Minibinder variants against Coxiellaceae phosphopantetheine adenylyltransferase

The binder covers an exposed β-strand and the flanking helices and loops of phosphopantetheine adenylyltransferase from Coxiellaceae. It is a 66-residue minibinder that pairs its first strand with the target's strand and lays its first helix alongside. All structures and binding outcomes here are predicted by computation; none has been measured.

Target sequence: MVVYPGTFDPLTQGHIDIVRRALFLFENITIACYASPIIGDRTSYLSLSERVRLIKEVFSDSPNIKVVSFKGLLVDFVKQNNTPIILRGLRSVADFDYELQLAYMNYRLSPEIETVFLSAREGYNYISGTLVREIMELGGDISSFVPVPISEWLKKRKK

Starting binder sequence: SVDEEWEKIFDRIIEIARAFGTPDAREAERTARAQMARRRAAGGGNLVPVVLIDLTPDGLRVEFYN

The two are predicted to dock like this:
Amino acid sequence: MVVYPGTFDPLTQGHIDIVRRALFLFENITIACYASPIIGDRTSYLSLSERVRLIKEVFSDSPNIKVVSFKGLLVDFVKQNNTPIILRGLRSVADFDYELQLAYMNYRLSPEIETVFLSAREGYNYISGTLVREIMELGGDISSFVPVPISEWLKKRKK
Amino acid sequence: SVDEEWEKIFDRIIEIARAFGTPDAREAERTARAQMARRRAAGGGNLVPVVLIDLTPDGLRVEFYN
């Protein structure tokens, strides 16, 4: 079993691409939604409960996907839940340098934990939660970057 | 255990690589088998701290970082 950690605020088509391709490699995937306090003091577009609910809705037909939330260090969650392999998606070379640094730090904190990277596919490598949130703040249309349950949720929230 | 999860992942990589049959996929299979042997010889618990996997409908590439 592997863990795919993130904020998922919101879940994007890039995240979905990674999860769907990871299912060819892993029998079971735990999507772990980070519930930590707002660091950097940005306003979340979705509450934790909304993020978890929407992710569960998107993957409702995938029995091998479990959706949970966690607080604190990722390595502590991994140890407590026996998910020794961390899955991360990569969009660019700059992302890899940073993600590699984090992977080695997690390994130094807990040597039983290893990291697998999946490269983002062409067409998904530019999609991030940060970009989607910025487009929404500017009044843009994000429907091509997120799954339908999330675009419909966001339309309701704007009202 | 992490070793048990890696055995499953290596088996899956090899299966996918055989289905593609491309030069990159054959290299991915060879690399996965070598890494399996390396971990078994070390008695388990020795890490492959980072693996990069590029899996598309057209192929498979795998890189191990130590």

Each mutant carries one or two swaps in the binder and is compared with the baseline, the best design up to that point.

Against the starting baseline, Arg12Met is predicted to underperform. In the binder's first helix, Arg12 hydrogen-bonds to the backbone of target Phe24 and rests against target Leu25. The mutant has no reliable modelled placement, but methionine cannot donate that hydrogen bond, which may explain the loss.

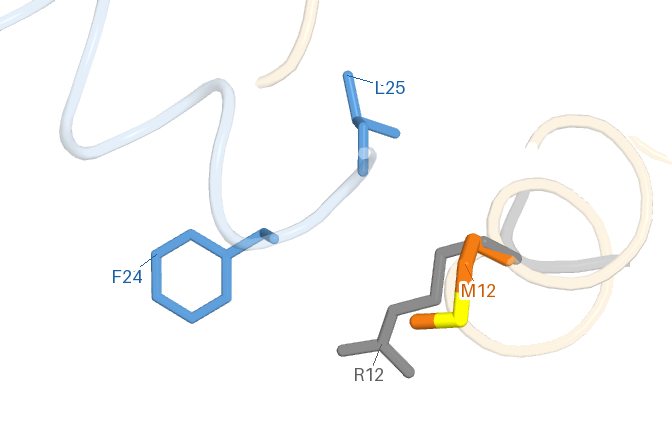
Arg12Met near target Phe24 and Leu25, with the old side chain in gray, the new one in orange and target residues in blue. Only one of the repeated predictions is pictured each time, with dashes for its possible hydrogen bonds; a bond that most other predictions lack is treated as absent in the text.

Put simply, Asp54Lys/Pro57Gln is predicted to make the binder stick far less tightly. In the baseline, Asp54 on the first strand touches target Ser119, and Pro57 in the following loop meets target Arg121. The mutant cannot be placed with confidence. Turning a negative charge positive near that arginine could be unfavorable, though the proline is lost at the same time.

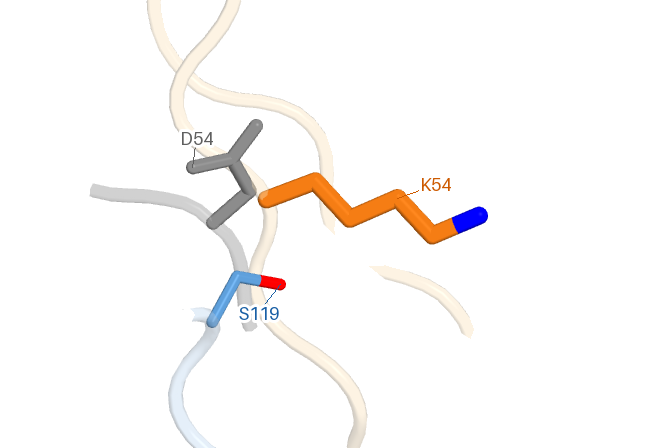
Asp54Lys beside target Ser119, with the mutant laid onto the earlier design's pose.

Basically, Tyr65Ser leaves predicted binding about where it was. Tyr65, on the binder's second strand, lies against target Phe96. Serine only grazes target Tyr104, and binder Asn66 loses its backbone hydrogen bond to that residue. These contacts seem dispensable in this design, and the baseline stays.

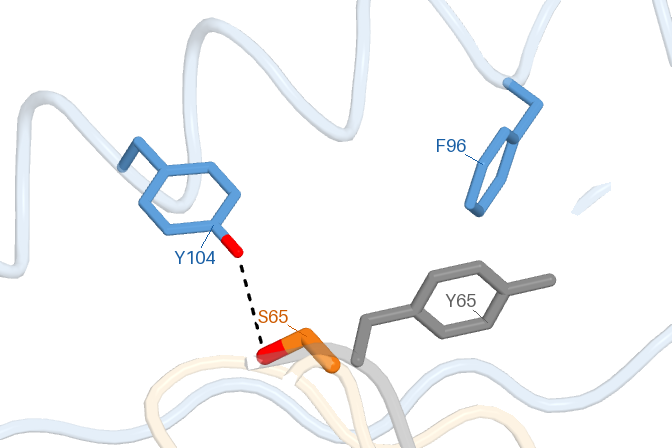
Tyr65Ser with target Phe96 and Tyr104.

Leu47Ser/Val51Arg ranks below the baseline in predicted binding. The binder's loop residue Leu47 has no steady target contact, whereas its Val51 pairs backbone to backbone with target Thr115 and Phe117. No dependable complex emerges. A long, charged side chain may disturb the strand pairing, but its effect cannot be separated from the loop swap.

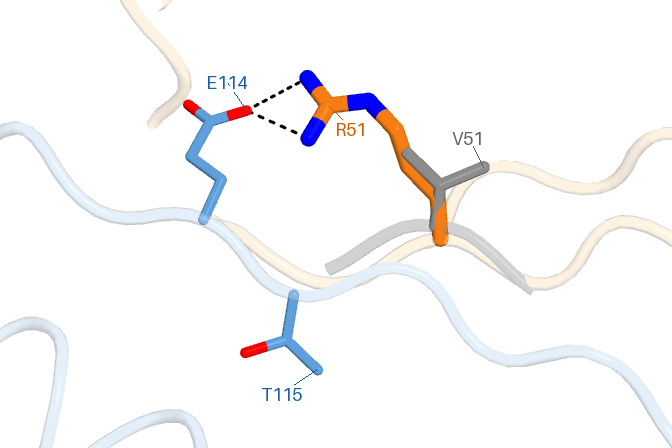
Val51Arg with target Glu114 and Thr115.

In simple terms, Arg12Phe is expected to loosen the binder's hold. The mutant's position on the target is uncertain. Phenylalanine could in principle cover target Leu25, but it cannot replace the arginine's hydrogen bond to the backbone of target Phe24. With methionine also falling short, hydrophobic bulk alone appears insufficient here.

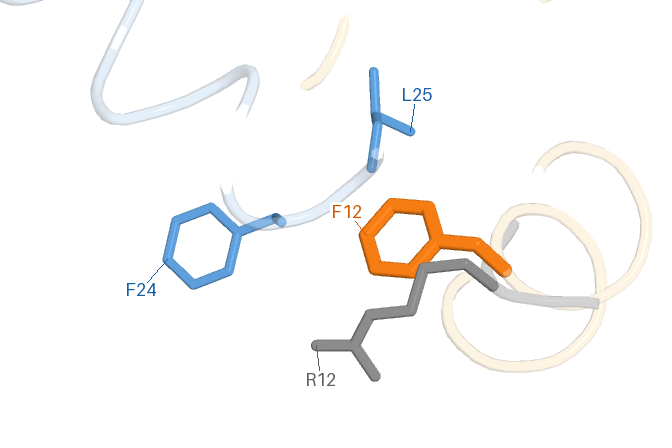
Arg12Phe with target Phe24 and Leu25.

Val48Ile/Leu55Gln pushes predicted binding downward. Binder Val48 only brushes target Glu114, while binder Leu55 leans on target Leu25 and makes a backbone hydrogen bond to target Arg21. The new contacts cannot be read reliably. Polar glutamine may be a poorer neighbor for the target's leucine, although either swap could be responsible.

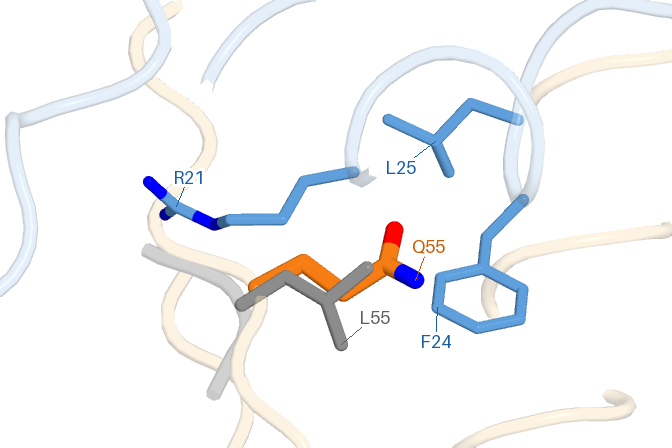
Leu55Gln with target Arg21, Phe24 and Leu25.

Ser1Ile/Lys8Tyr roughly matches the baseline in the predictions. Binder Lys8 forms a salt bridge with target Glu27, and tyrosine trades it for packing against target Leu25, Phe26 and Glu27. At the binder's tip, position 1 loses a faint contact with target Pro84, and Val2 comes away from target Glu114. Gains and losses may cancel, and neither swap is kept.

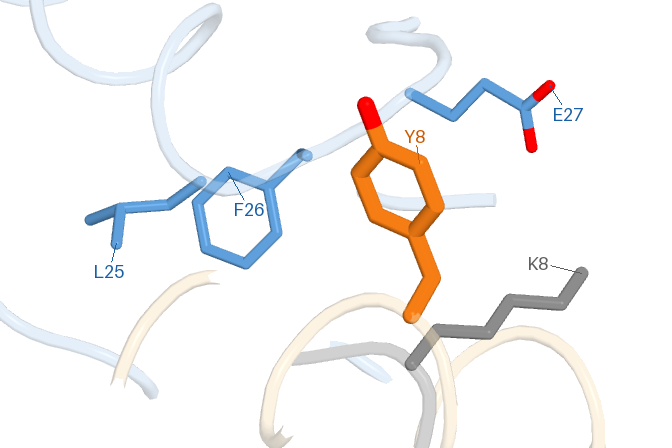
Lys8Tyr with target Leu25, Phe26 and Glu27.

Put simply, Ile9Arg makes the modelled binder stick much less tightly. Ile9, in the binder's first helix, sits against target Phe26, and with arginine there the binder finds no convincing position. The likely reason is the cost of forcing a charged group into a hydrophobic patch.

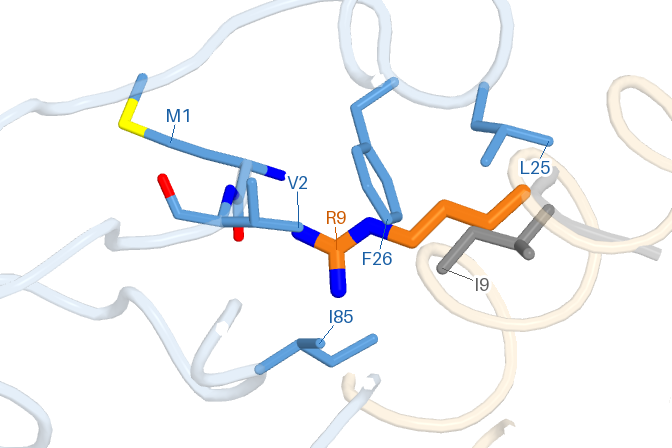
Ile9Arg laid onto the earlier design's pose, with target Met1, Val2, Leu25, Phe26 and Ile85.

Basically, Ile53Tyr/Asn66Ile sends computed binding down. Binder Ile53 nestles among target Leu25, Val116 and Leu118 while its backbone pairs with target Phe117 and Ser119. Binder Asn66 bonds through its backbone to target Tyr104. Tyrosine may be too bulky for the isoleucine's place, but with two swaps and no trustworthy structure, that is a guess.

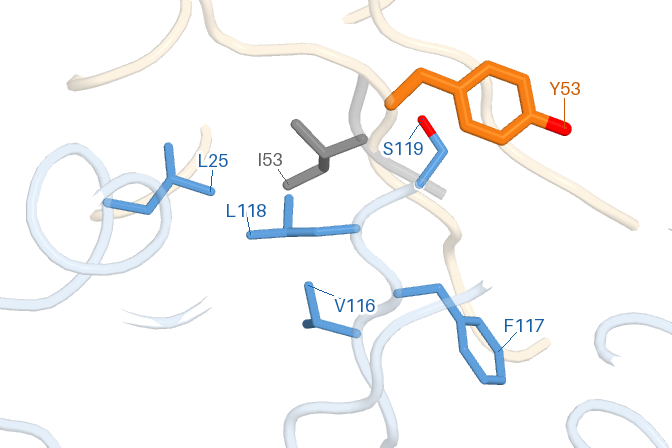
Ile53Tyr with target Leu25, Val116, Phe117, Leu118 and Ser119.

Against the baseline, Asp54Val is predicted to come out about level. Valine touches target Ser119 as aspartate does, though binder Val2 loses contact with target Glu114. The negative charge at binder position 54 therefore looks unnecessary. The starting design remains the baseline.

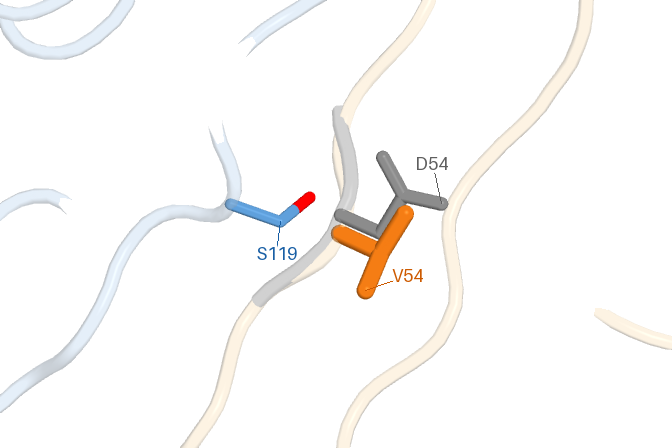
Asp54Val beside target Ser119.

Put simply, Ile9Leu/Val48His is predicted to make the binder stick far more tightly. Binder Leu9 keeps the contact with target Phe26 and also reaches target Leu25. Binder His48 has no steady partner, where valine brushed target Glu114. Elsewhere, binder Glu5 now meets target Ile85, and the backbone of binder Asn46 bonds to target Tyr107. A better fit of leucine in the hydrophobic patch is plausible, but histidine may also help by shifting the loop. Both swaps enter the baseline.

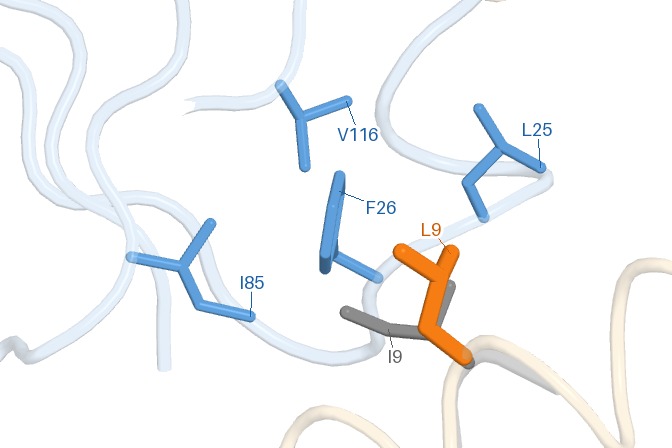
Ile9Leu with target Leu25, Phe26, Ile85 and Val116.

Pro49Thr pushes predicted binding upward. The binder's proline lies against target Tyr104 and Tyr107 and pairs with the backbone of target Thr115; threonine instead makes a backbone hydrogen bond to target Glu114. Binder His48 takes over both tyrosines, and binder Gly45 replaces Asn46 in bonding to target Tyr107. Some packing is lost, including binder Trp6 against target Ile85. Removing the rigid proline probably lets the loop settle more favorably, and the swap is carried forward.

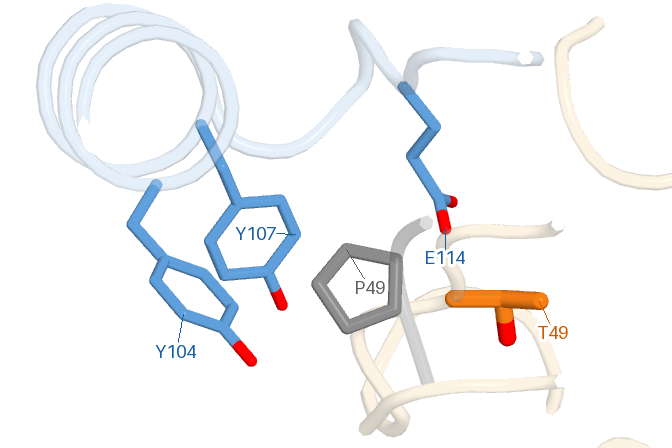
Pro49Thr with target Tyr104, Tyr107 and Glu114.

Val50Thr/Pro57Asp outperforms the baseline in the predictions. Threonine, similar in shape to valine, stays against target Phe117, gives up target Leu100 and adds a hydrogen bond to the backbone of target Thr115. Binder Asp57 hardly reaches target Arg121, on which the proline rested. Target Glu114 now bonds to binder His48 in place of binder Trp6 and Arg39, while binder Trp6 and Leu9 pick up target Ile85 and Val116, respectively. The new hydroxyl is an attractive explanation, though neither swap is tested alone. Both are kept.

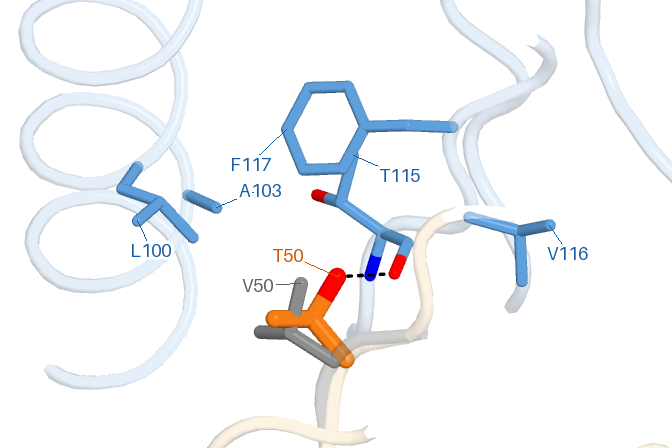
Val50Thr with target Leu100, Ala103, Thr115, Val116 and Phe117.

In plain terms, Thr50His/Leu52Tyr is expected to weaken the binder's grip greatly. Histidine contacts target Leu100 and Ala103, abandoning the threonine's bond to target Thr115 and its contact with target Phe117. Binder Tyr52 retains target Leu90 and Phe96 but exchanges target Phe117 for Ser119. Some polar bonds return, including those from binder Trp6 and Arg39 to target Glu114, yet they apparently cannot offset poorer packing along the binder's strand and first helix.

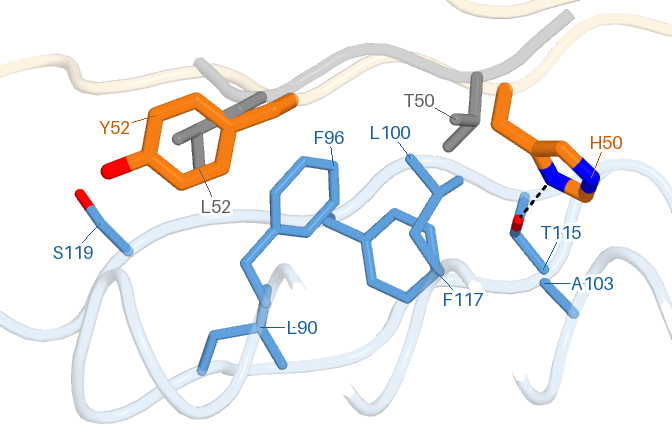
Thr50His/Leu52Tyr with target Leu90, Phe96, Leu100, Ala103, Thr115, Phe117 and Ser119.

Basically, His48Arg/Tyr65Phe lowers predicted binding. Arginine still lies against target Tyr104 and Tyr107 but lacks the histidine's hydrogen bond to target Glu114. Phenylalanine keeps target Phe96 and loses target Leu100. Binder Trp6 and Arg39 regain their bonds to the glutamate, while binder Gly45 and Thr50 lose their hydrogen bonds to the target, suggesting a less well seated loop.

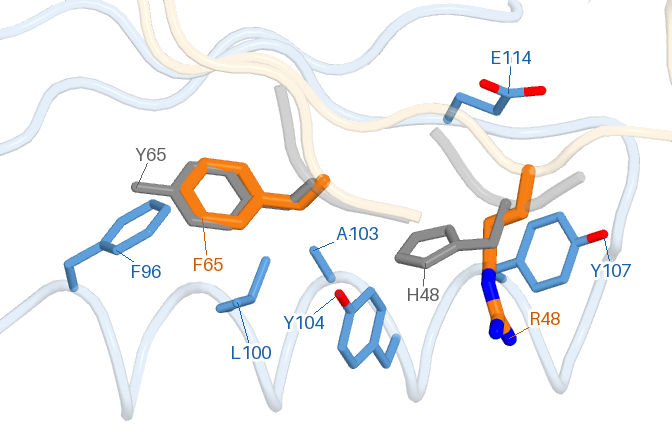
His48Arg/Tyr65Phe with target Phe96, Leu100, Ala103, Tyr104, Tyr107 and Glu114.

Leu9Thr/Ile53Tyr is predicted to fall far short of the baseline. Binder Leu9 spans target Leu25, Phe26 and Val116, whereas the smaller, more polar threonine reaches only Phe26. Binder Tyr53 preserves the strand pairing and even adds contacts, but binder Thr50 loses its bond to target Thr115 and binder Asp54 leaves target Ser119. Thinner hydrophobic cover and crowding along the strand may both contribute.

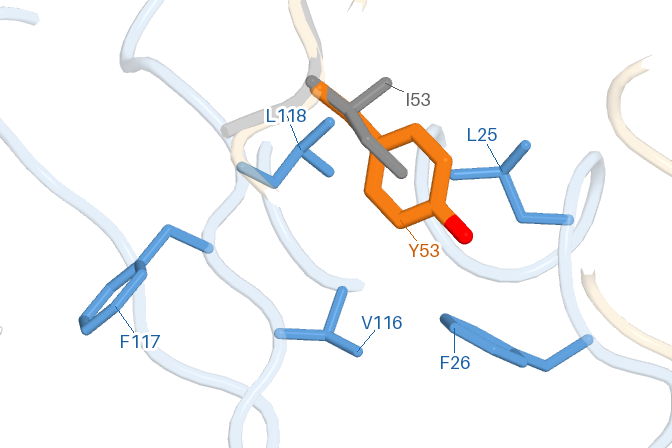
Ile53Tyr with target Leu25, Phe26, Val116, Phe117 and Leu118.

Put simply, Thr50His/Tyr65Glu makes the binder's computed hold much weaker. Histidine touches target Leu100, Ala103 and Phe117, but the bond to target Thr115 is again missing. Glutamate only skims target Leu100, and target Phe96 loses contact with binder positions 52 and 65. A charge probably suits this hydrophobic surface poorly. The recurrence of Thr50His in a large loss also casts suspicion on that swap, without isolating it.

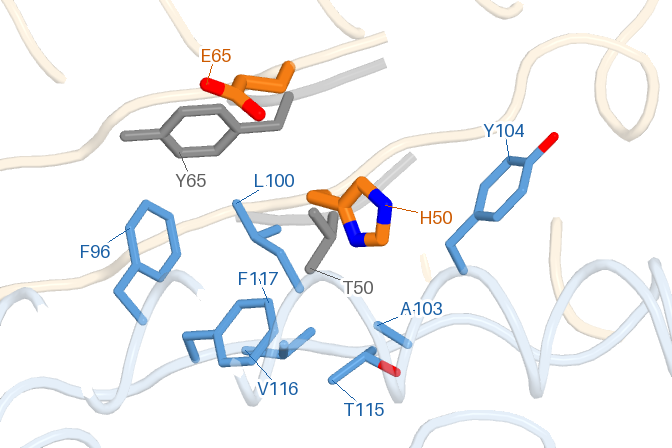
Thr50His/Tyr65Glu with target Phe96, Leu100, Ala103, Tyr104, Thr115, Val116 and Phe117.

Asp54Val/Thr56Asp pushes predicted binding essentially nowhere. Valine makes lighter contact with target Ser119 than the aspartate it replaces, and binder Asp56 rests on target Arg121 just as threonine does. The baseline is unchanged.

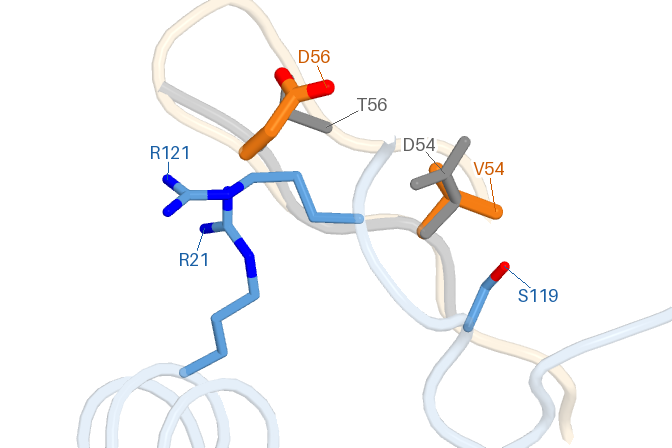
Asp54Val/Thr56Asp with target Arg21, Ser119 and Arg121.

On its own, Thr56Asp is predicted to roughly match the baseline. Either side chain lies against target Arg121, and the added negative charge yields no salt bridge in the model, which may be why little changes. The swap is not kept.

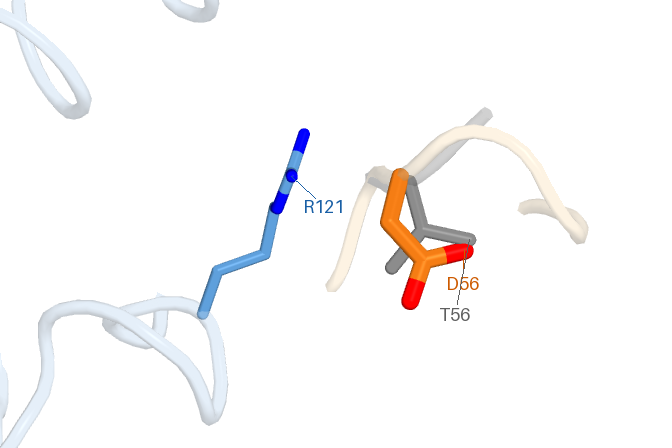
Thr56Asp beside target Arg121.

The best design overall carries Ile9Leu/Val48His/Pro49Thr/Val50Thr/Pro57Asp. Its predicted binding is far better than that of the starting design, and its interface is modelled with confidence.

Final binder sequence: SVDEEWEKLFDRIIEIARAFGTPDAREAERTARAQMARRRAAGGGNLHTTVLIDLTDDGLRVEFYN

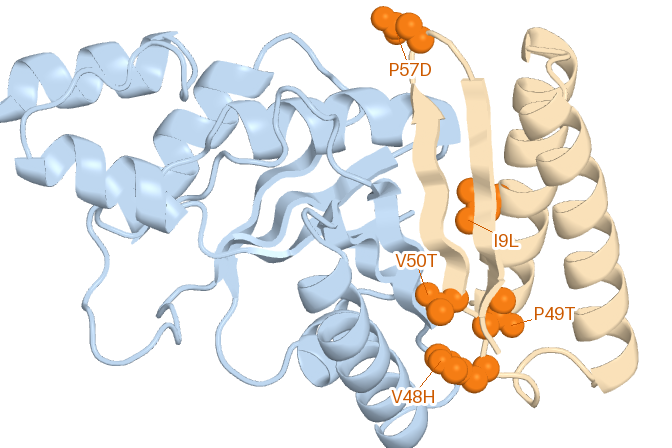
The whole final complex, with the target in pale blue, the binder in pale orange and side chains that differ from the start as orange spheres.

For this target, the predictions favor a paired strand with closely fitting hydrophobic side chains. Binder Val51 and Ile53 supply the backbone bonds to target Phe117 and Ser119, binder Leu52 covers target Leu90, Phe96 and Phe117, and binder Leu55 rests on target Leu25. On the binder's first helix, the favored design has leucine at position 9, against target Leu25, Phe26 and Val116, and arginine at position 12 to donate a hydrogen bond to the target backbone. Leading into the strand, it has histidine at 48 against target Tyr104 and Tyr107, threonine rather than proline at 49, and a small hydroxyl-bearing side chain at 50.

The predictions disfavor arginine at binder position 9 and hydrophobic replacements at 12. On the weaker evidence of paired swaps, they also argue against threonine at 9, bulky rings at 50, 52 and 53, positive charges at 51 and 54, glutamine at 55 and glutamate at 65. Valine at 54 and aspartate at 56 are tolerated, but bring no predicted gain.